# Refining a minibinder against a SpoIIAA-like protein

The starting design was a helical minibinder of 93 residues, modelled against a SpoIIAA-like protein from Maricaulis. The target sequence may represent a single domain of that protein.

Target sequence: MRHTIEFDHENKWVLTRFRGPLLIDEAVALLKTSVSFPEWSPAWDRIIDYSDGLLGDLDVEAVQRGKVALGEVLSAAYGGKPTLSAQVCADPIKLPLIKYWIGLGDGDYPAGLKLFDSIAEAQAWILASRAAR

Starting design: SKGLKELVKLIEDLLDKLLKQLKKIESKEDKRKFIKRMIKIAKEIRKKVKKKGDKKLYKAIQMILIYLLSAEENFDEKEFKKFVKSIKKYLKN

Folding the sequences together gives this model.
Amino acid sequence: MRHTIEFDHENKWVLTRFRGPLLIDEAVALLKTSVSFPEWSPAWDRIIDYSDGLLGDLDVEAVQRGKVALGEVLSAAYGGKPTLSAQVCADPIKLPLIKYWIGLGDGDYPAGLKLFDSIAEAQAWILASRAAR
Amino acid sequence: SKGLKELVKLIEDLLDKLLKQLKKIESKEDKRKFIKRMIKIAKEIRKKVKKKGDKKLYKAIQMILIYLLSAEENFDEKEFKKFVKSIKKYLKN
């Protein structure tokens, strides 16, 4: 079984789980699906779980290009409106890949973005962040 | 093989140099300059690893490169130490 996407209409978040090779092209495709379904609006946030993802063959230069594509998808979908992106990964060997392609250190994403060890923590953070607005 | 062990040592020496020298550098800008130099060295090691065709070492050096690219943008010493420990463990298997 490959990656899964779960639409939580009650909480208005999309939960993506990687269950196979961590490939930037697939990450871009999953993100596009996450922001293009009929009920979607900028009120929807995203949770991305890499816990069952596998390090496959890496192409650093493809990751660099795909990082740009991820930012473009988010910018087009949200148009500068605030959104939350919760990333779930506890594995230290995967973390550099995940951090690099989500851009934690450079501010390219227009969203509130945070990394967690678990989906439960990610969900709690989104709910808490919404309540504080 | 003997050539493979030499490449593992080159990668481990790179990681040890990163650990040792980044601690001594106080300036954020100087850390970025040092990391840029290490990216160049890592790319040369990657060329040698690619010639040998070892998939495990190639994945390892690619992960090191991705880490260095991320660290050039925002360096965190605690995350770095965790990453180095993980890569060294990965290389020993």

The binder's third helix formed most of the interface. Its K59 and Q62 hydrogen-bonded to the backbone of a target loop, at L55 and L58 respectively, while its M63 lay against both leucines. Binder I66 sat among the target's hydrophobic V60, V63, P96, L97 and Y100. Nearby, binder L69 met target Q64 and Y100, and binder Y67 and F83 rested on target P96. Salt bridges joined binder R46, E73 and E79 to target E61, K67 and K99, respectively.

All structures here were computed, so every effect on binding is a prediction, not a measurement. Each candidate was made by substituting binder residues in the best design so far, called the baseline.

## 1. I66V and E73P

Against the baseline, I66V with E73P was predicted to give a poorer binder. In helix 3, the smaller valine kept target V60 and L97 and reached L58, but lost V63, P96 and Y100. Proline gave up the salt bridge to target K67 and the contact with Y100. Either loss could have contributed, and the starting design remained the baseline.

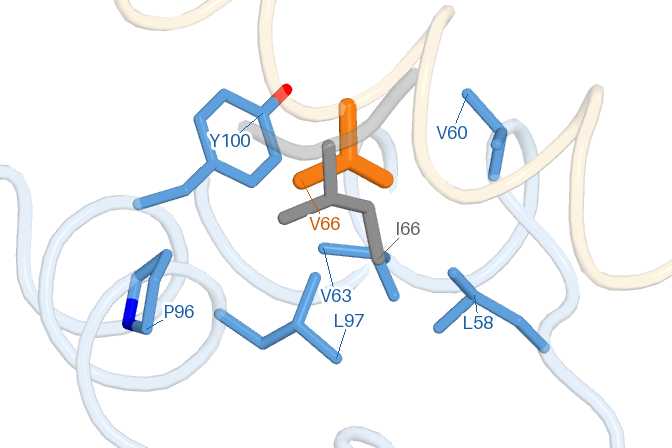
I66V, with the old side chain in gray, the new one in orange, and target L58, V60, V63, P96, L97 and Y100 in blue. In every panel, a dashed line is a polar contact in that particular model; the text goes by what most predictions agree on, which may be fewer bonds.

## 2. L69I, E79N and I87A

Predicted binding with L69I, E79N and I87A worsened sharply. Binder L69 had lain against target Q64 and Y100, and E79, in helix 4, had paired with target K99, while I87 had no consistent partner. The candidate could not be placed reliably on the target. Removing a charge or putting a beta-branched side chain in the helix may have hurt, but the effects could not be separated.

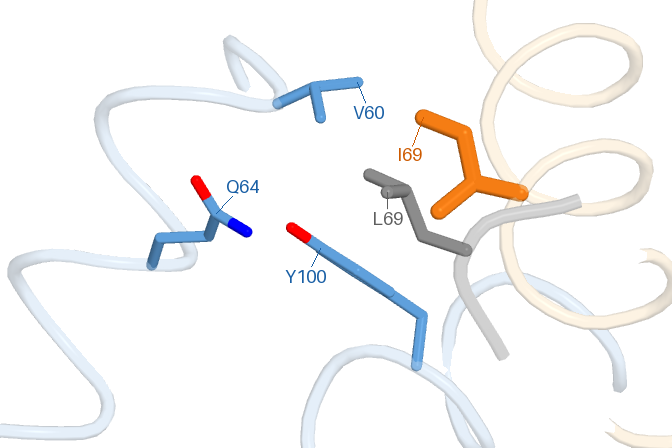
L69I beside target V60, Q64 and Y100.

## 3. K59P, Q62G and E79K

K59P, Q62G and E79K were flagged for a possible large loss of predicted affinity. No dependable binding arrangement emerged. Binder K59 and Q62 had held the target loop by its backbone; proline and glycine lack hydrogen-bonding side chains, and both tend to destabilize helices. E79K also put a positive charge where the binder had faced target K99, so each substitution was a plausible liability.

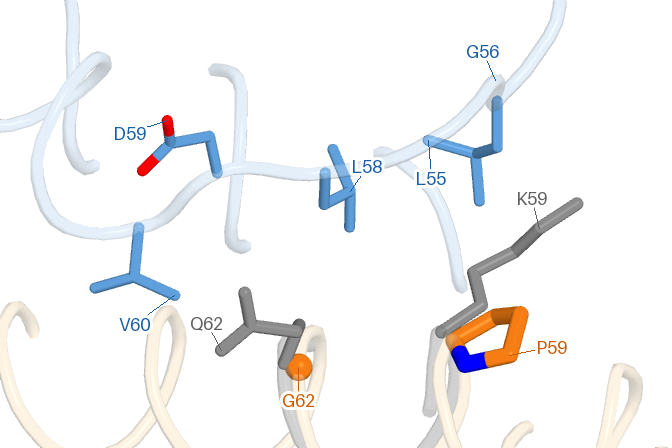
K59P and Q62G laid onto the earlier design's pose, with target L55, G56, L58, D59 and V60.

## 4. K82Y and F83E

Compared with the baseline, K82Y and F83E were expected to make a much poorer binder. In helix 4, K82 had only grazed target P92, whereas F83 had rested on target P96. The new interface was too uncertain to read. Aromatic rings fit well against proline, so a charged glutamate seemed a poor replacement, although K82Y could not be cleared of blame.

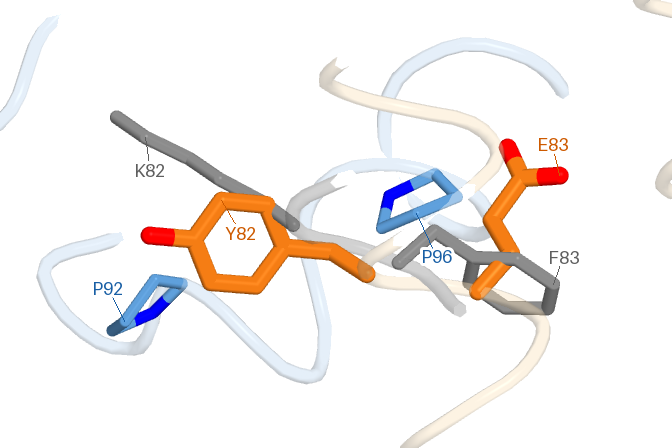
F83E and K82Y near target P92 and P96.

## 5. R46Q and Q62V

Modelled binding with R46Q and Q62V worsened greatly. Neutral Q46, in helix 2, lost the salt bridge to target E61 and merely brushed V60. Binder V62 could not hydrogen-bond to the backbone of target L58 and only skimmed L58 and D59. Target V60 lost binder I66 and gained L65, while binder M63 left target L58. This suggested that the helix had shifted without its polar anchors.

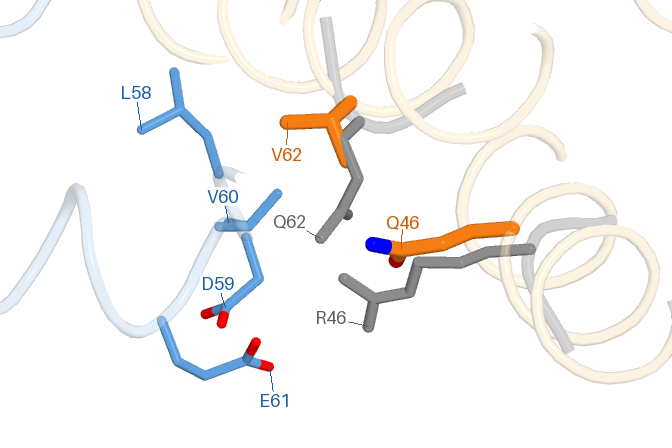
Q62V and R46Q with target L58, D59, V60 and E61.

## 6. M63H

M63H drew a flag for a possible steep drop in computed affinity. The methionine in helix 3 had nestled against target L55 and L58, and with histidine the binder found no convincing placement. Because this substitution stood alone, the result pointed directly to position 63. A rigid, polar ring probably suited these leucines less well than a flexible, nonpolar chain.

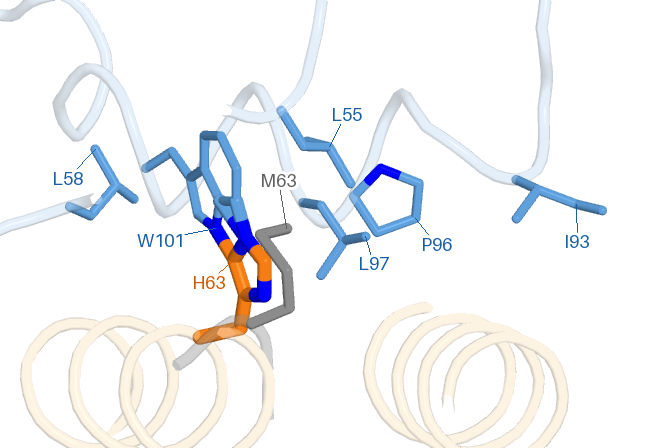
M63H among target L55, L58, I93, P96, L97 and W101.

## 7. K59I and S86A

Against the baseline, K59I with S86A was predicted to yield a better binder. Binder I59 gave up the backbone hydrogen bond but lay against target L55 and G56. In helix 4, A86 settled onto target P92 and I93, which serine had hardly reached.

Elsewhere, binder M63 exchanged target L58 for K94 and L97, and binder L65 met target V60. Binder Y67 lost target P96, and binder E73 lost its bridge to target K67. Better matching of nonpolar surfaces may have outweighed these losses, though neither substitution could be credited alone. Both entered the new baseline.

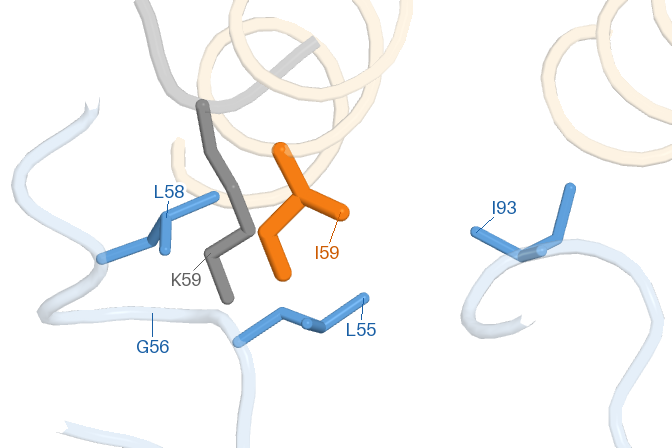
K59I beside target L55, G56, L58 and I93.

## 8. R46K, I66N and L69F

Binding with R46K, I66N and L69F was predicted to worsen markedly. Lysine kept the positive charge but not the bridge to target E61. Binder N66 hydrogen-bonded to the backbone of target L58, yet retained only L97 from its hydrophobic cluster. Binder F69 traded target Q64 and Y100 for V60.

Binder Y67 and S70 gained contacts with target P96, but binder I59 lost target L55, and binder Q62 lost its hydrogen bond and target V60. The new contacts apparently could not replace the original fit.

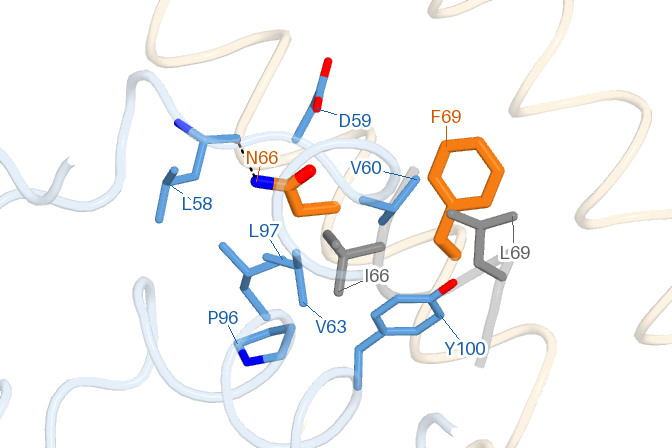
I66N and L69F with target L58, V60, V63, P96, L97 and Y100.

## 9. M63H and L69H

The prediction flagged M63H with L69H for a possible major affinity loss. In this baseline, binder M63 touched target L55, I93, K94, P96 and L97, while binder L69 met target Q64 and Y100. The histidines left no trustworthy model of the complex. That agreed with the earlier M63H result but revealed little about L69H itself.

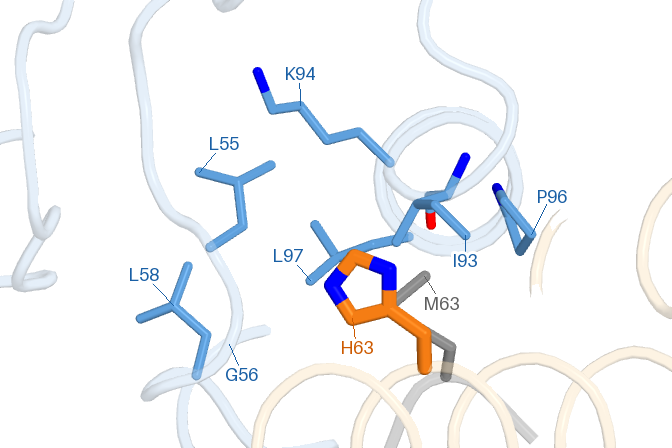
M63H with target L55, I93, K94, P96 and L97.

## 10. K43R, R46Y and I59Q

Relative to the baseline, K43R, R46Y and I59Q were predicted to leave a far poorer binder. In helix 2, position 43 swapped a faint contact with target E61 for one with Q64, and Y46 lost the salt bridge. Binder Q59 hydrogen-bonded to the backbone of target G56 and L58, and binder Q62 to that of target V60. However, binder M63 lost target K94, P96 and L97. Extra hydrogen bonds, which must compete with water, seemingly did not repay the lost packing and charge pairing.

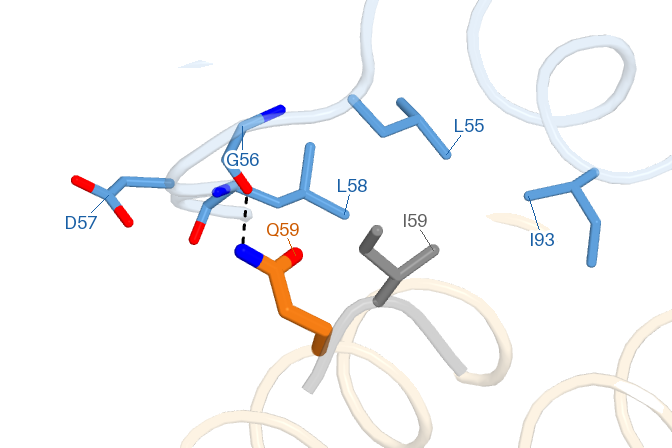
I59Q near target L55, G56, D57, L58 and I93.

## 11. L65I

Computed binding with L65I worsened substantially. Both side chains touched target V60, and binder I66 even gained target L58, so the contacts did not explain the result. Isoleucine branches closer to the backbone than leucine and may have fitted helix 3 less comfortably.

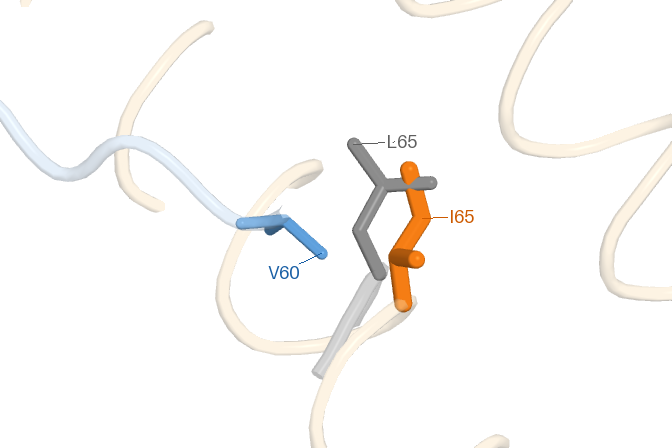
L65I next to target V60.

## 12. Y58L, M63F and I66D

Y58L, M63F and I66D raised a flag for a possible severe loss of predicted affinity. Binder Y58 had made no lasting contact, but M63 and I66 had covered the hydrophobic surface around target P96 and L97. The candidate's position on the target was unresolved. Burying aspartate there would probably be costly, and phenylalanine might not follow the contours that methionine did.

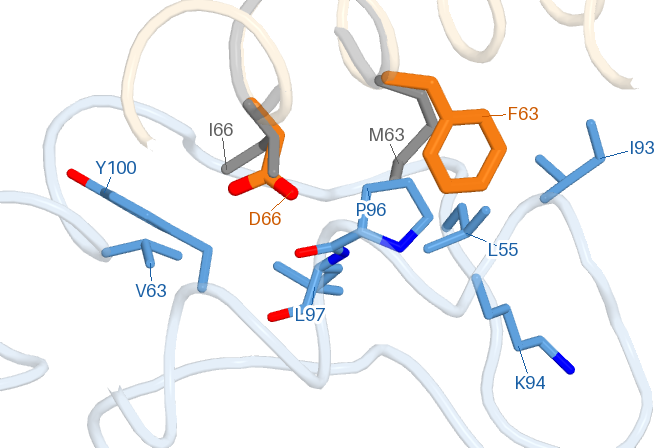
M63F and I66D laid onto the earlier design's pose, with target L55, V63, I93, K94, P96, L97 and Y100.

## 13. Q62K

Against the baseline, Q62K was expected to produce a much weaker binder. Glutamine had hydrogen-bonded to the backbone of target L58 while leaning on V60. With lysine, no reliable complex was obtained. The site seemed to favor the reach and hydrogen-bonding geometry of a neutral amide over a longer, charged chain.

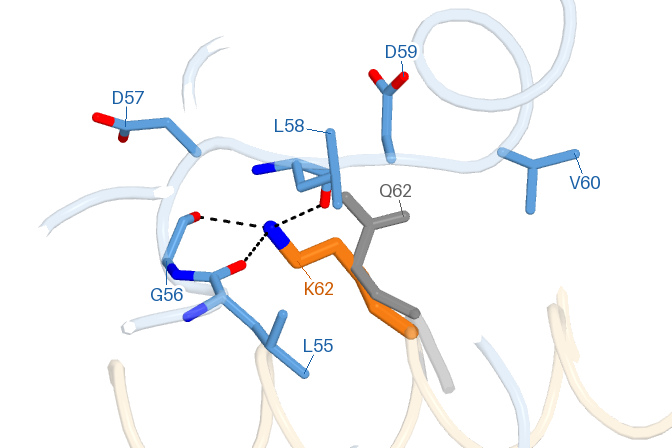
Q62K alongside target L55, G56, D57, L58, D59 and V60.

## 14. Q62F, I66F and S70M

Predicted binding with Q62F, I66F and S70M fell steeply. Binder F62 lay against target L58 and D59 without the hydrogen bond, F66 kept isoleucine's partners, and position 70 moved from target Y100 to K99. Binder Y67 regained target P96, but binder R46, I59 and M63 lost target E61, G56 and K94, respectively. The added bulk along helix 3 may have disturbed its seating.

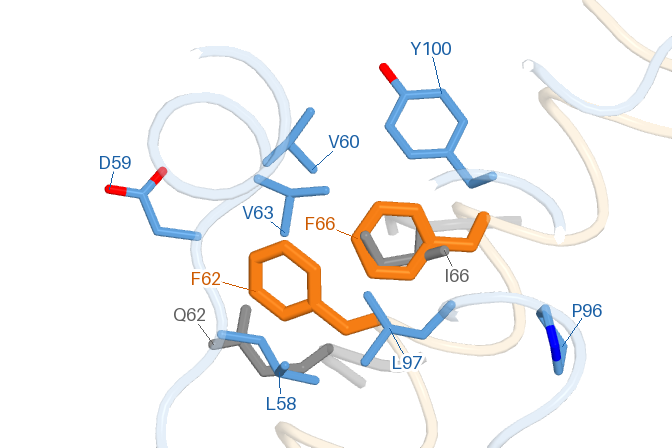
I66F and Q62F with target L58, D59, V60, V63, P96, L97 and Y100.

## 15. K82N

K82N was flagged for a possible gain in predicted affinity. Neither lysine nor asparagine at this helix 4 position touched the target consistently, although binder Y67 recovered its contact with target P96. The contacts offered no direct explanation, and the effect may have been indirect. K82N was carried into the baseline.

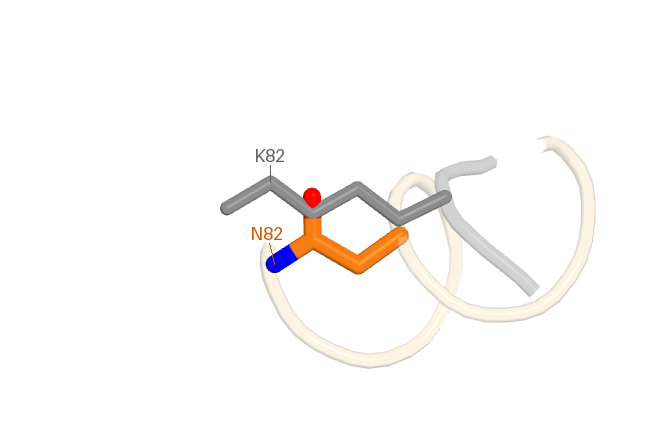
K82N, with no target residue close enough to be drawn.

## 16. E73M

Set against the baseline, E73M was predicted to make a poorer binder. In the baseline model, binder E73 once again formed a salt bridge with target K67. Methionine replaced this with packing against target Y100 and G105, while binder Q62 gained packing against target L58. An acidic side chain seemed better suited to this end of helix 3, consistent with the candidate containing E73P. Glutamate stayed.

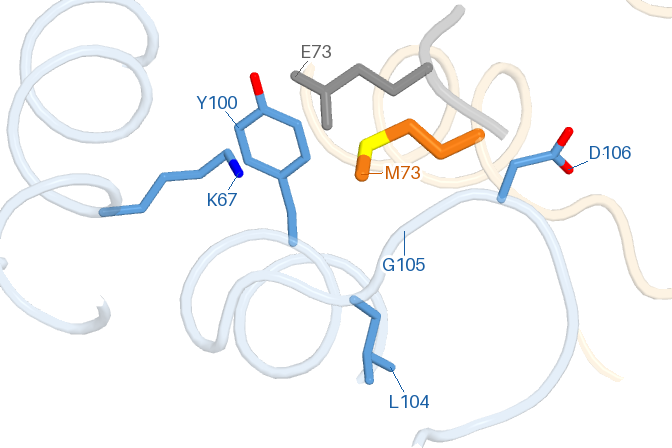
E73M near target K67, Y100, L104, G105 and D106.

## 17. Y67M, E79D and N93S

Modelled binding with Y67M, E79D and N93S improved. Binder M67 only brushed target P96, where tyrosine had rested more fully. The shorter D79 preserved the salt bridge to target K99, and the binder's terminal position 93 had no regular partner before or after. Binder F83 gained target L95, perhaps reflecting a closer fit of helix 4. No substitution could be singled out, and all three were kept.

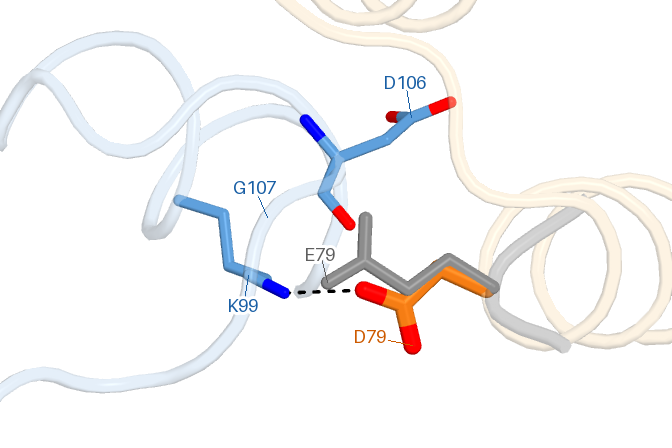
E79D with target K99, D106 and G107.

## The final design and what the target favors

Candidate 17 was the best overall, carrying K59I, Y67M, E79D, K82N, S86A and N93S. It was predicted to bind far better than the starting design, and its interface was modelled with confidence.

Final design: SKGLKELVKLIEDLLDKLLKQLKKIESKEDKRKFIKRMIKIAKEIRKKVKKKGDKKLYIAIQMILIMLLSAEENFDEKDFKNFVKAIKKYLKS

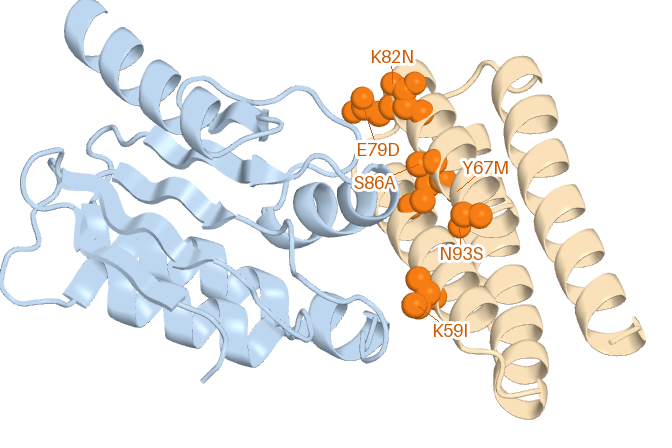
The whole final complex, with the target in pale blue, the binder in pale orange and side chains that differ from the start as orange spheres.

The predictions favored a nonpolar face on binder helix 3. Flexible M63 reached target L55, I93, K94, P96 and L97, while binder I66 covered target V60, P96, L97 and Y100. Binder I59, L69 and S70 flanked this core, and position 65 favored leucine over isoleucine. On helix 4, aromatic F83, small A86 and hydrophobic I87 and Y90 extended the interface across target P92, I93, L95 and P96.

Around that core, the models preferred specific polar partners: glutamine at binder position 62 for the backbone of target L58, arginine at 46 for target E61, and acidic residues at 73 and 79 for target K67 and K99.

Single substitutions argued against histidine at binder position 63, lysine at 62, isoleucine at 65 and methionine at 73. With less certainty, because the changes came in groups, the predictions also discouraged polar or charged residues at 66 and 83, helix breakers or extra bulk along helix 3, and trading hydrophobic contact for additional hydrogen bonds.